# Reading an antibody interface on a minor tail protein

The target is a minor tail protein, or possibly one domain of it, and the binder is an antibody Fv.

Target sequence: MTIAVNATKEALAAAYAGQATHASLHTGNPGTTGANEVSGGGYARKPLTWTPGASDGATAAAQVEFDVPAGTYTHVGLWSALTGGVFVDLYDIPTDIVMSVAGKIRVTPTYTQS

Starting design: VH: QVQLQESGPGLVKPSETLSLTCTVSGFSSEHYGDHWVRQAPGKGLEWLGVILSSGNTHYNTPFTSRLTISVDTSKNQFSLKLSSVTAADTAVYYCARDELDGFEHWGQGTLVTVSS VL: EIVLTQSPDFQSVTPKEKVTITCRASQSVSRNLHWYQQKPDQSPKLLIKHASTLESGIPSRFSGSGSGTDFTLTINSLEAEDAATYYCQQDYDLPLTFGQGTKLEIK

The two are predicted to dock like this:
């Protein structure tokens, strides 16, 4: 079921953005608990700044950049906190990112309430 | 319920290494941070650093060259080592754990005095 | 580094009065701002988490509000046992930081 009223879509997208204050990277499926979060290197979750789109239920976070060790990265996680916190959501990285050495990964989280 | 207790020497000589251990008991969530926070006499709280349940560490900028935080999961302990101490490092040292939001659990604190 | 500035530094208050303490962040911390109470010779105690959520076991006279850069801790009807130092703390970005503290005394 989809929402017919754009103002309602915008309000729900804003609520989602308010919960998802930090992004994480994962080396495997986080499930519903945020499993497989990156360990090592200079890695830390990154704070997100969300900006709503035009009255379409869309919102996008500014790009964030992670320092990561060598490894394969499969998912992005969303959290309510820098440390600990509530695991809010996940999405697949369309093509796994393979880092043969330590380096930087950039992501731009987006959300659209339909 | 999670409980934390600091242990270690209360007196450390200048230029030596301050070493403390925090023992953790009780059930905890899968994701947490184990922090050290200190408070000089009559002063405010100062965050020193964290070791996360993932093993990642992060240190406050003034301490990056002198501070090491480590964990011994077999003993449910995490530790602080602060090298090259001076009188300015005299403080009450707290261990604390965050789980959902903020530092939900604190140890009782232990006074460490740096004096010859 | 995100600097948290509390106001006032010190306040002498009468029991049953409403007390308001503010915390201003040097940049937005979203709602990742927490309040602690510390009584003399005791560990800090979490009061309010995530700007406005009351921690379990904390009396309902305590409340918090705000987001972004401006936050408020309110004690609606001060009790004698509320004499303490209050700290705000952000965990939005590293390094984690505390405000300088606000000491409340009872008149």
């Amino acid at each position: 079921m989809t929402i017919a009223v754009n103002a309602t879509k915008e309000a729900l997208a804003a609520a989602y953005a308010g919960q998802a204050t930090h992004a994480s990277l994962h080396t495997g499926n986080p499930g519903t608990t945020g499993a497989n979060e990156v360990s090592g290197g200079g890695y830390a979750r990154k704070p997100l700044t969300w900006t709503p789109g035009a009255s379409d239920g869309a919102t996008a976070a500014a790009q964030v950049e992670f320092d990561v060790p060598a490894g394969t990265y499969t998912h992005v996680g969303l959290w309510s906190a820098l440390t600990g916190g509530v695991f809010v959501d996940l999405y697949d990285i369309p093509t796994d990112i393979v880092m043969s050495v330590a380096g930087k990964i950039r992501v731009t989280p987006t959300y659209t309430q339909s | 319920q999670v409980q934390l207790q600091e242990s270690g020497p209360g007196l450390v000589k200048p230029s030596e290494t301050l070493s403390l251990t925090c023992t953790v008991s009780g059930f905890s969530s899968e994701h947490y941070g184990d922090h050290w926070v200190r408070q000089a006499p009559g002063k405010g709280l100062e965050w020193l650093g964290v070791i996360l349940s993932s093993g990642n560490t992060h240190y406050n900028t003034p301490f990056t060259s002198r501070l090491t935080i480590s964990v011994d999961t077999s003993k449910n302990q995490f530790s602080l080592k602060l090298s090259s101490v001076t009188a300015a490092d005299t403080a009450v040292y707290y261990c604390a754990r965050d789980e959902l939001d903020g530092f939900e659990h604190w140890g009782q604190g232990t006074l460490v005095t740096v004096s010859s | 580094e995100i600097v948290l500035t509390q106001s006032p530094d010190f306040q002498s208050v009468t029991p049953k009065e409403k007390v308001t303490i503010t915390c201003r962040a040097s940049q937005s911390v979203s709602r990742n701002l927490h309040w602690y109470q510390q009584k003399p010779d005791q560990s800090p105690k979490l009061l309010i988490k995530h700007a406005s959520t009351l921690e379990s076991g904390i009396p309902s006279r305590f409340s918090g509000s705000g987001s972004g850069t401006d936050f408020t801790l309110t004690i609606n009807s001060l009790e004698a046992e509320d004499a303490a130092t209050y700290y705000c703390q952000q965990d939005y970005d590293l390094p984690l930081t505390f405000g300088q503290g606000t000491k409340l005394e009872i008149k």

The site is mostly loops, including Thr33, parts of the stretch from Val38 to Thr49, and the run from Ser80 to Val86. Strands contribute Thr21, His22 and Trp79.

Binder residues carry the prefix H: for the heavy chain or L: for the light chain, and target residues have none. Numbering is sequential along each chain rather than by an antibody scheme. All structures and effects on binding are a prediction model's presumably reasonable guesses, not measurements. Each mutant is compared with the parent, meaning the best design so far.

## 1. L:Tyr92Asn

Replacing L:Tyr92 in CDR-L3 with asparagine leaves predicted binding about unchanged. The tyrosine lies against His22 and Pro47 and hydrogen-bonds to the Leu48 backbone, while its own backbone bonds to His22. Asparagine keeps only that last bond. Nearby, L:Asn32 loses its bond to the Ser80 backbone and L:Asp93 its contact with Pro47. These interactions apparently add little net benefit. The starting design remains the parent.

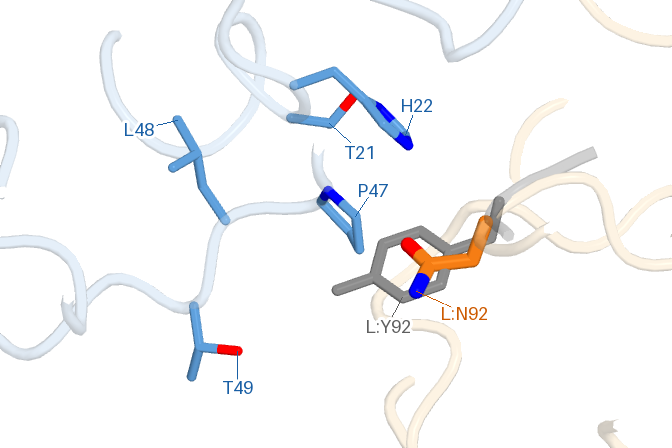
L:Tyr92Asn, with the old side chain in gray, the new one in orange, and target residues including His22, Pro47 and Leu48 in blue. In every panel, a dashed line is a polar contact in that particular model; the discussion ignores those that don't recur across predictions.

## 2. H:His31Asn and H:Asn56Tyr

With H:His31Asn in CDR-H1 and H:Asn56Tyr in CDR-H2, predicted affinity is lower, and neither change is kept. H:His31 hydrogen-bonds to the Thr33 backbone and rests against Trp79 and Gly84, whereas the smaller asparagine only grazes them. H:Asn56 bonds to the backbones of Val38 and Gly40 and contacts Ser39. Tyrosine instead lies along Gly42, Tyr43 and Ala44, and H:His58 loses its contact with Ala44.

L:Asn32 gains a hold on Thr21, evidently too little to compensate. Both changes remove bonds to the target's backbone, so either could be responsible.

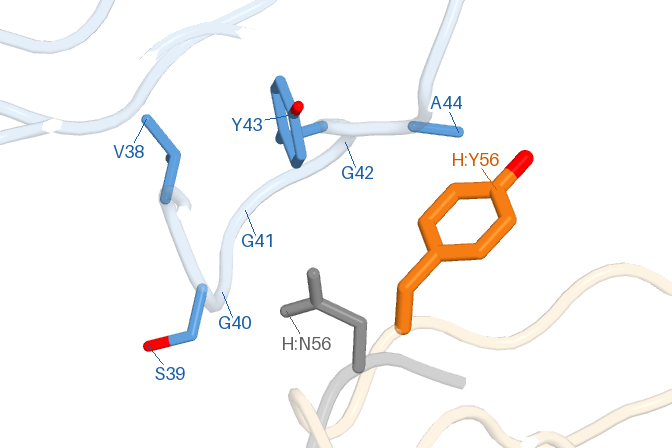
H:Asn56Tyr beside the target stretch from Val38 to Ala44.

## 3. L:Asp93Ser

Serine in place of L:Asp93, in CDR-L3, gives about the same predicted affinity. Aspartate sits against Pro47, while serine merely brushes Leu82, and L:Asn32 again picks up a hydrogen bond and packing with Thr21. Neither the negative charge nor this Pro47 contact seems essential. The parent stays as it is.

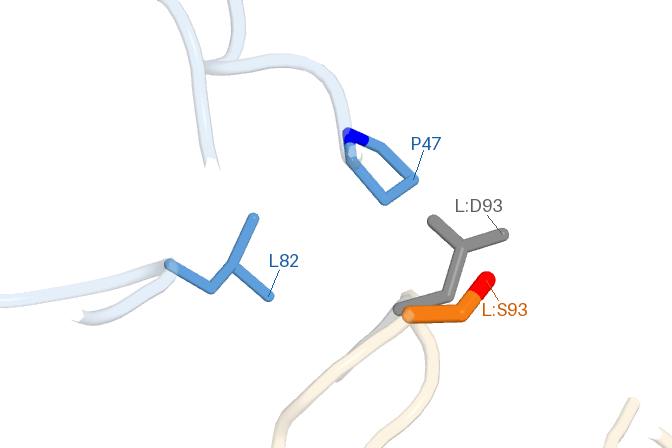
L:Asp93Ser with target residues Pro47 and Leu82.

## 4. H:Asp98Asn

Changing H:Asp98 in CDR-H3 to asparagine improves predicted binding, and this mutant becomes the parent. Both residues hydrogen-bond to Thr83 and pack against it. The only other difference is that L:Tyr92 stops packing against His22, so the contacts do not explain the gain. One possibility is that a neutral amide costs less to withdraw from water than a charged carboxylate of nearly the same shape.

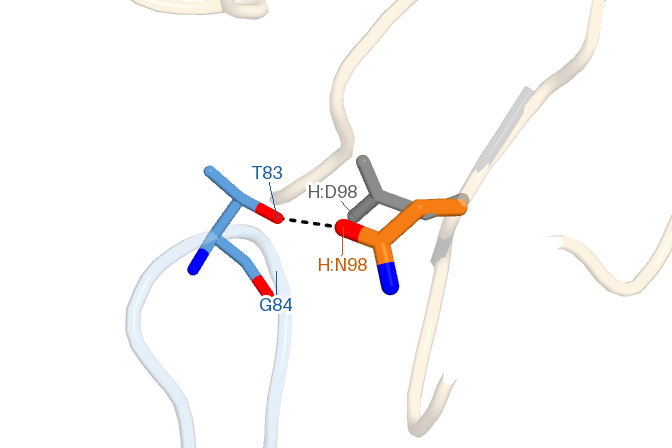
H:Asp98Asn beside target residues Thr83 and Gly84.

## 5. H:His58Asn

When H:His58 in CDR-H2 becomes asparagine, predicted binding is reduced. Histidine hydrogen-bonds to the Tyr43 backbone and rests on Ala44, but asparagine hardly reaches either. Although an amide offers similar hydrogen-bonding chemistry, it probably lacks the length and flat surface needed here. Histidine stays.

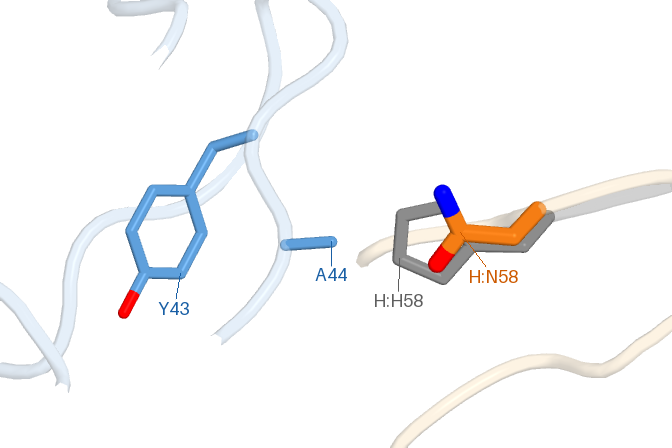
H:His58Asn with target residues Tyr43 and Ala44.

## 6. H:Asp34Asn

H:Asp34Asn, in CDR-H1, leaves predicted affinity essentially level and is not carried forward. Neither residue makes a lasting contact with the target. The substitution is chemically the same as in mutant 4, which suggests that the value of removing a charge depends on where it sits.

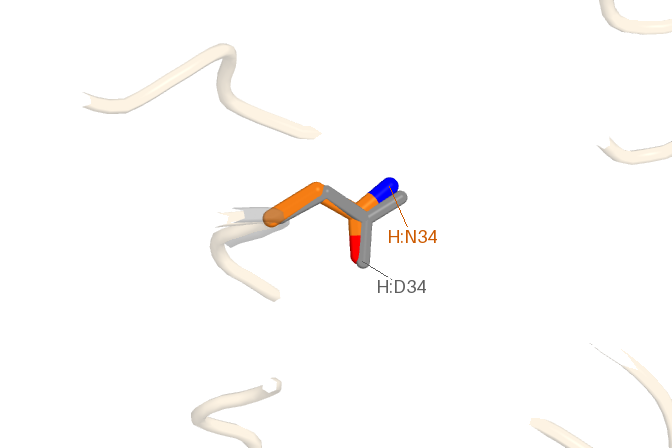
H:Asp34Asn, with no target residue near enough to be drawn.

## 7. L:Asp91Thr and L:Leu96Met

Together, the CDR-L3 changes L:Asp91Thr and L:Leu96Met give higher predicted affinity, and both enter the parent. L:Thr91, like the aspartate before it, only skims His22 and Leu82. L:Met96 packs against Leu82, which the leucine scarcely reaches. The heavy chain gains contacts too: H:Asn56 bonds to the Tyr43 backbone, H:Asn98 bonds to the Thr83 backbone, and H:Asp101 meets Ala81.

A longer, flexible methionine may fit Leu82 better, and removing a charge beside that nonpolar residue may also help. Neither change is tried alone, so the credit cannot be divided.

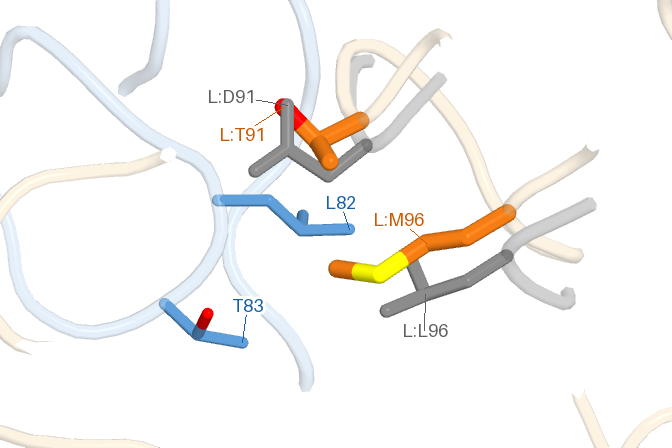
L:Asp91Thr and L:Leu96Met near target residues Leu82 and Thr83.

## 8. H:Asn98Val

With valine replacing H:Asn98 in CDR-H3, predicted affinity is much lower. Asparagine packs against Thr83 and hydrogen-bonds to both its side chain and its backbone. Valine has no polar side-chain group and makes only glancing contact. H:His31 also loses Gly84, and H:Asn56 its bond to Tyr43. Thr83 appears to need a hydrogen-bonding partner here, and the parent keeps asparagine.

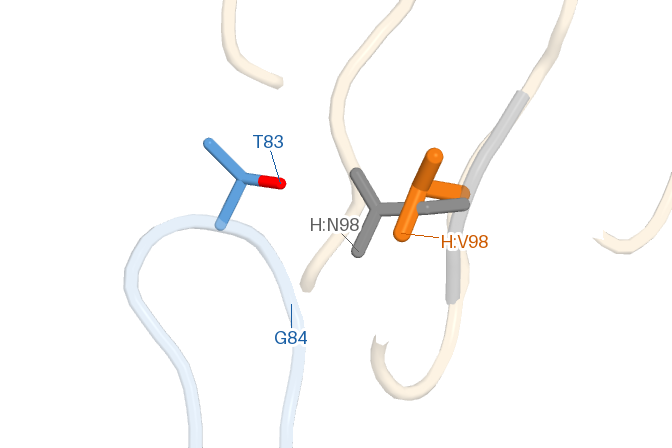
H:Asn98Val beside target residues Thr83 and Gly84.

## 9. L:Tyr92Thr and L:Asp93Gly

Combining L:Tyr92Thr and L:Asp93Gly in CDR-L3 makes little difference to predicted binding, so the parent stands. Threonine retains the backbone bond to His22 and the contact with Pro47. It gives up the tyrosine's bonds to the Leu48 backbone and to Thr49, another partner in this parent. Glycine loses the aspartate's Pro47 contact and only brushes Leu82, while H:Asn56 loses its bond to Tyr43. As in mutants 1 and 3, these side chains look replaceable.

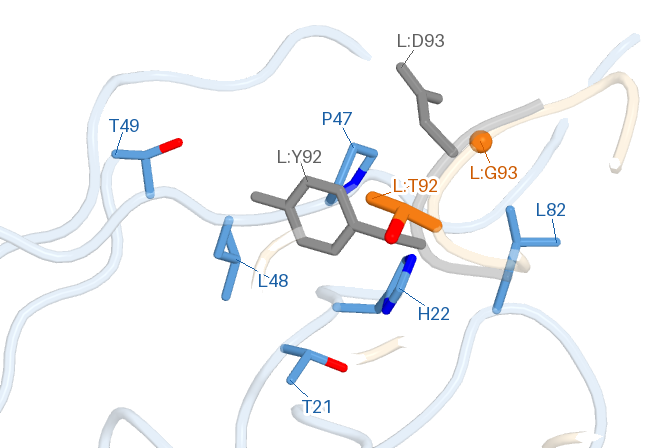
L:Tyr92Thr and L:Asp93Gly with target residues including His22, Pro47, Thr49 and Leu82.

## 10. H:His31Gln and H:Asn98His

Pairing H:His31Gln in CDR-H1 with H:Asn98His in CDR-H3 sharply reduces predicted binding, and both are dropped. Glutamine stays against Trp79 and finds a hydrogen bond to Arg45, but loses the Thr33 backbone bond and the Gly84 contact. H:His98 keeps the same kinds of contact with Thr83 as asparagine. In the light chain, L:His50 loses a bond to the Ser80 backbone, L:Tyr92 its bond to Thr49, and L:Met96 its packing with Leu82.

Losing H:His31 may be the cause, or the bulkier H:His98 may unsettle neighbouring loops. This mutant cannot separate the two.

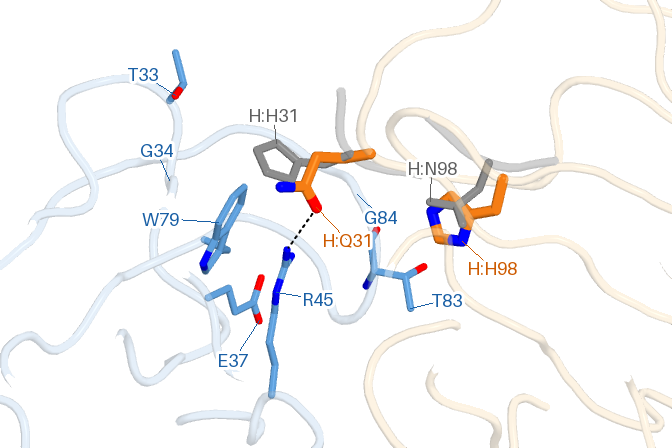
H:His31Gln and H:Asn98His with target residues including Thr33, Arg45, Trp79 and Thr83.

## 11. L:Tyr92Ser

After L:Tyr92 in CDR-L3 is changed to serine, predicted binding is about unchanged, and tyrosine is retained. The contacts with Pro47, Leu48 and Thr49 disappear, as does the bond from H:Asn56 to Tyr43. The bond to His22 survives, presumably because it comes from the binder's backbone and needs no particular side chain.

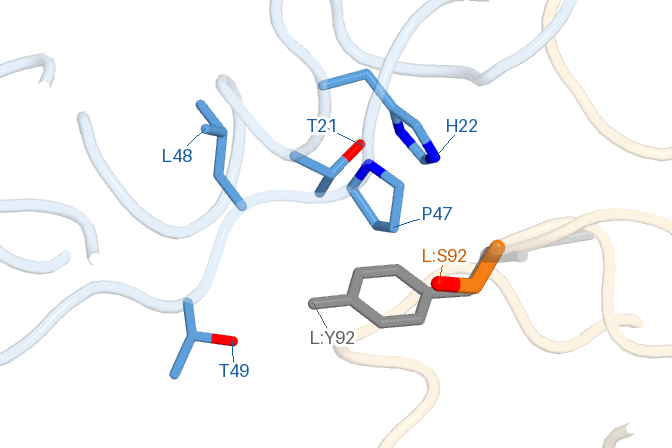
L:Tyr92Ser with target residues Thr21, His22 and Pro47 to Thr49.

## 12. H:Leu100Phe

Phenylalanine in place of H:Leu100, in CDR-H3, yields a predicted affinity similar to the parent's and is not adopted. Both residues form a backbone-to-backbone hydrogen bond with Gly85. The ring adds packing against Val86, while H:Asn56 loses its bond to Tyr43. The added contact may be worth little, or its benefit may be offset elsewhere.

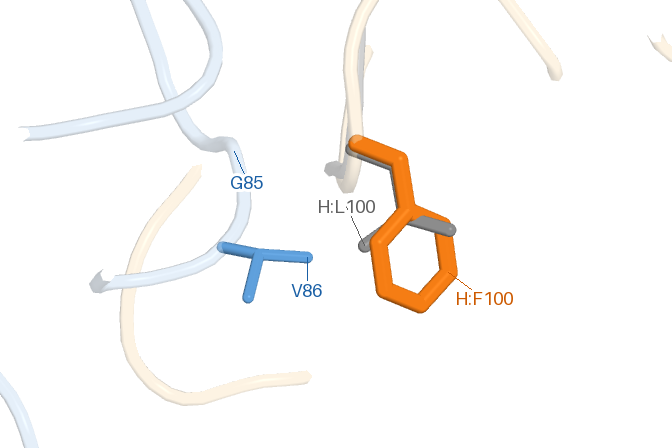
H:Leu100Phe beside target residues Gly85 and Val86.

## 13. H:Gly33Leu

H:Gly33Leu, in CDR-H1, makes predicted affinity far lower and is discarded. Glycine lies just within reach of Thr83. With leucine, the antibody cannot be placed reliably on the target, so there are no new contacts to read. A bulky side chain may crowd Thr83, or the binder's loop may depend on a backbone shape that glycine adopts more easily.

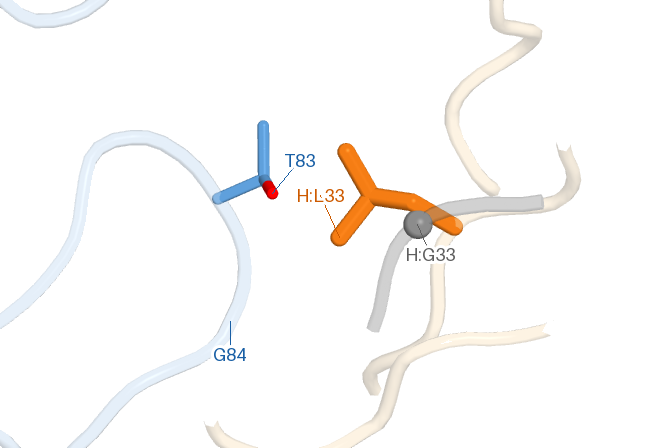
H:Gly33Leu with target residues Thr83 and Gly84.

## 14. H:His31Phe and L:Tyr92Gln

For H:His31Phe in CDR-H1 plus L:Tyr92Gln in CDR-L3, predicted binding is greatly reduced, and neither is kept. Phenylalanine lies against Thr33 and Trp79, but its ring cannot make histidine's hydrogen bond, and the Gly84 contact goes. Glutamine holds on to His22 and Pro47 while losing Leu48 and Thr49. Elsewhere, H:Asp101 leaves Ala81, and L:Asn32 loses its Thr21 packing and Ser80 bond.

Because other replacements of L:Tyr92 are tolerated, H:His31Phe is the likelier cause, though no mutant isolates it.

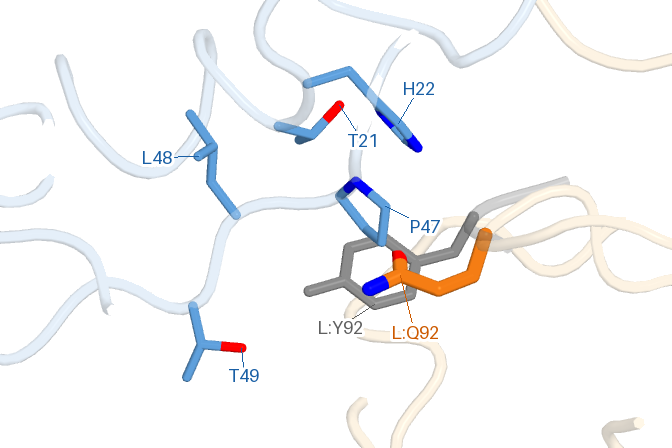
L:Tyr92Gln with target residues including His22, Pro47, Leu48 and Thr49.

## 15. L:Asn32Lys

With lysine replacing L:Asn32 in CDR-L1, predicted affinity is higher, making this mutant the parent. Both residues pack against Thr21 and hydrogen-bond to it and to the Ser80 backbone. Elsewhere, L:Met96 gains contact with Thr83, and H:Asn56 bonds to the backbone of Val38 instead of Tyr43. L:His50 loses its bond to Ser80, and L:Tyr92 its bond to Leu48.

This mixed exchange does not clearly explain the gain, and no salt bridge appears. Lysine's longer reach may let the Fv settle more favorably while holding the same partners.

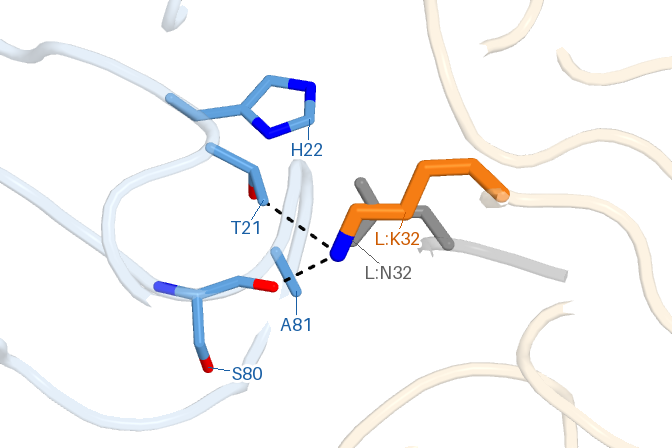
L:Asn32Lys with target residues Thr21, His22, Ser80 and Ala81.

## The resulting design

Mutant 15 is the best design overall, carrying H:Asp98Asn, L:Asn32Lys, L:Asp91Thr and L:Leu96Met. Its predicted binding is greatly improved over the start, and its interface is modelled with confidence.

Final sequence: VH: QVQLQESGPGLVKPSETLSLTCTVSGFSSEHYGDHWVRQAPGKGLEWLGVILSSGNTHYNTPFTSRLTISVDTSKNQFSLKLSSVTAADTAVYYCARNELDGFEHWGQGTLVTVSS VL: EIVLTQSPDFQSVTPKEKVTITCRASQSVSRKLHWYQQKPDQSPKLLIKHASTLESGIPSRFSGSGSGTDFTLTINSLEAEDAATYYCQQTYDLPMTFGQGTKLEIK

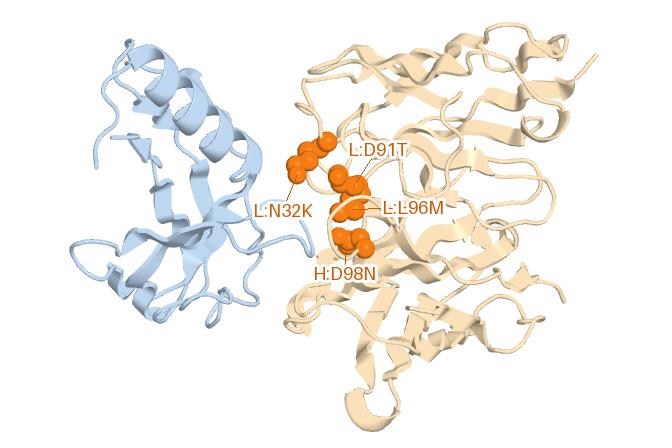
The whole final complex, with the target pale blue, the binder pale orange, and side chains that differ from the start as orange spheres.

## What this target wants from a binder

The predictions favor a close fit around the loop from Ser80 to Gly85. Thr83 is best served by a compact, neutral hydrogen-bonding residue, H:Asn98, with H:Gly33 nearby. The backbones of H:Glu99 and H:Leu100 hold Gly85. Beside Leu82, the uncharged pair L:Thr91 and L:Met96 is favored, and the long, polar L:Lys32 suits the span between Thr21 and Ser80.

Around this core, the predictions favor histidine's polar ring: H:His58 against Ala44, and probably H:His31 between Thr33 and Trp79. The small amide of H:Asn56 also looks worth keeping, although it and H:His31 are only replaced alongside other changes.

L:Tyr92, L:Asp93, H:Asp34 and H:Leu100 each tolerate a substitution without predicted gain. The changes to avoid are a nonpolar replacement for H:Asn98, bulk at H:Gly33, and shortening H:His58.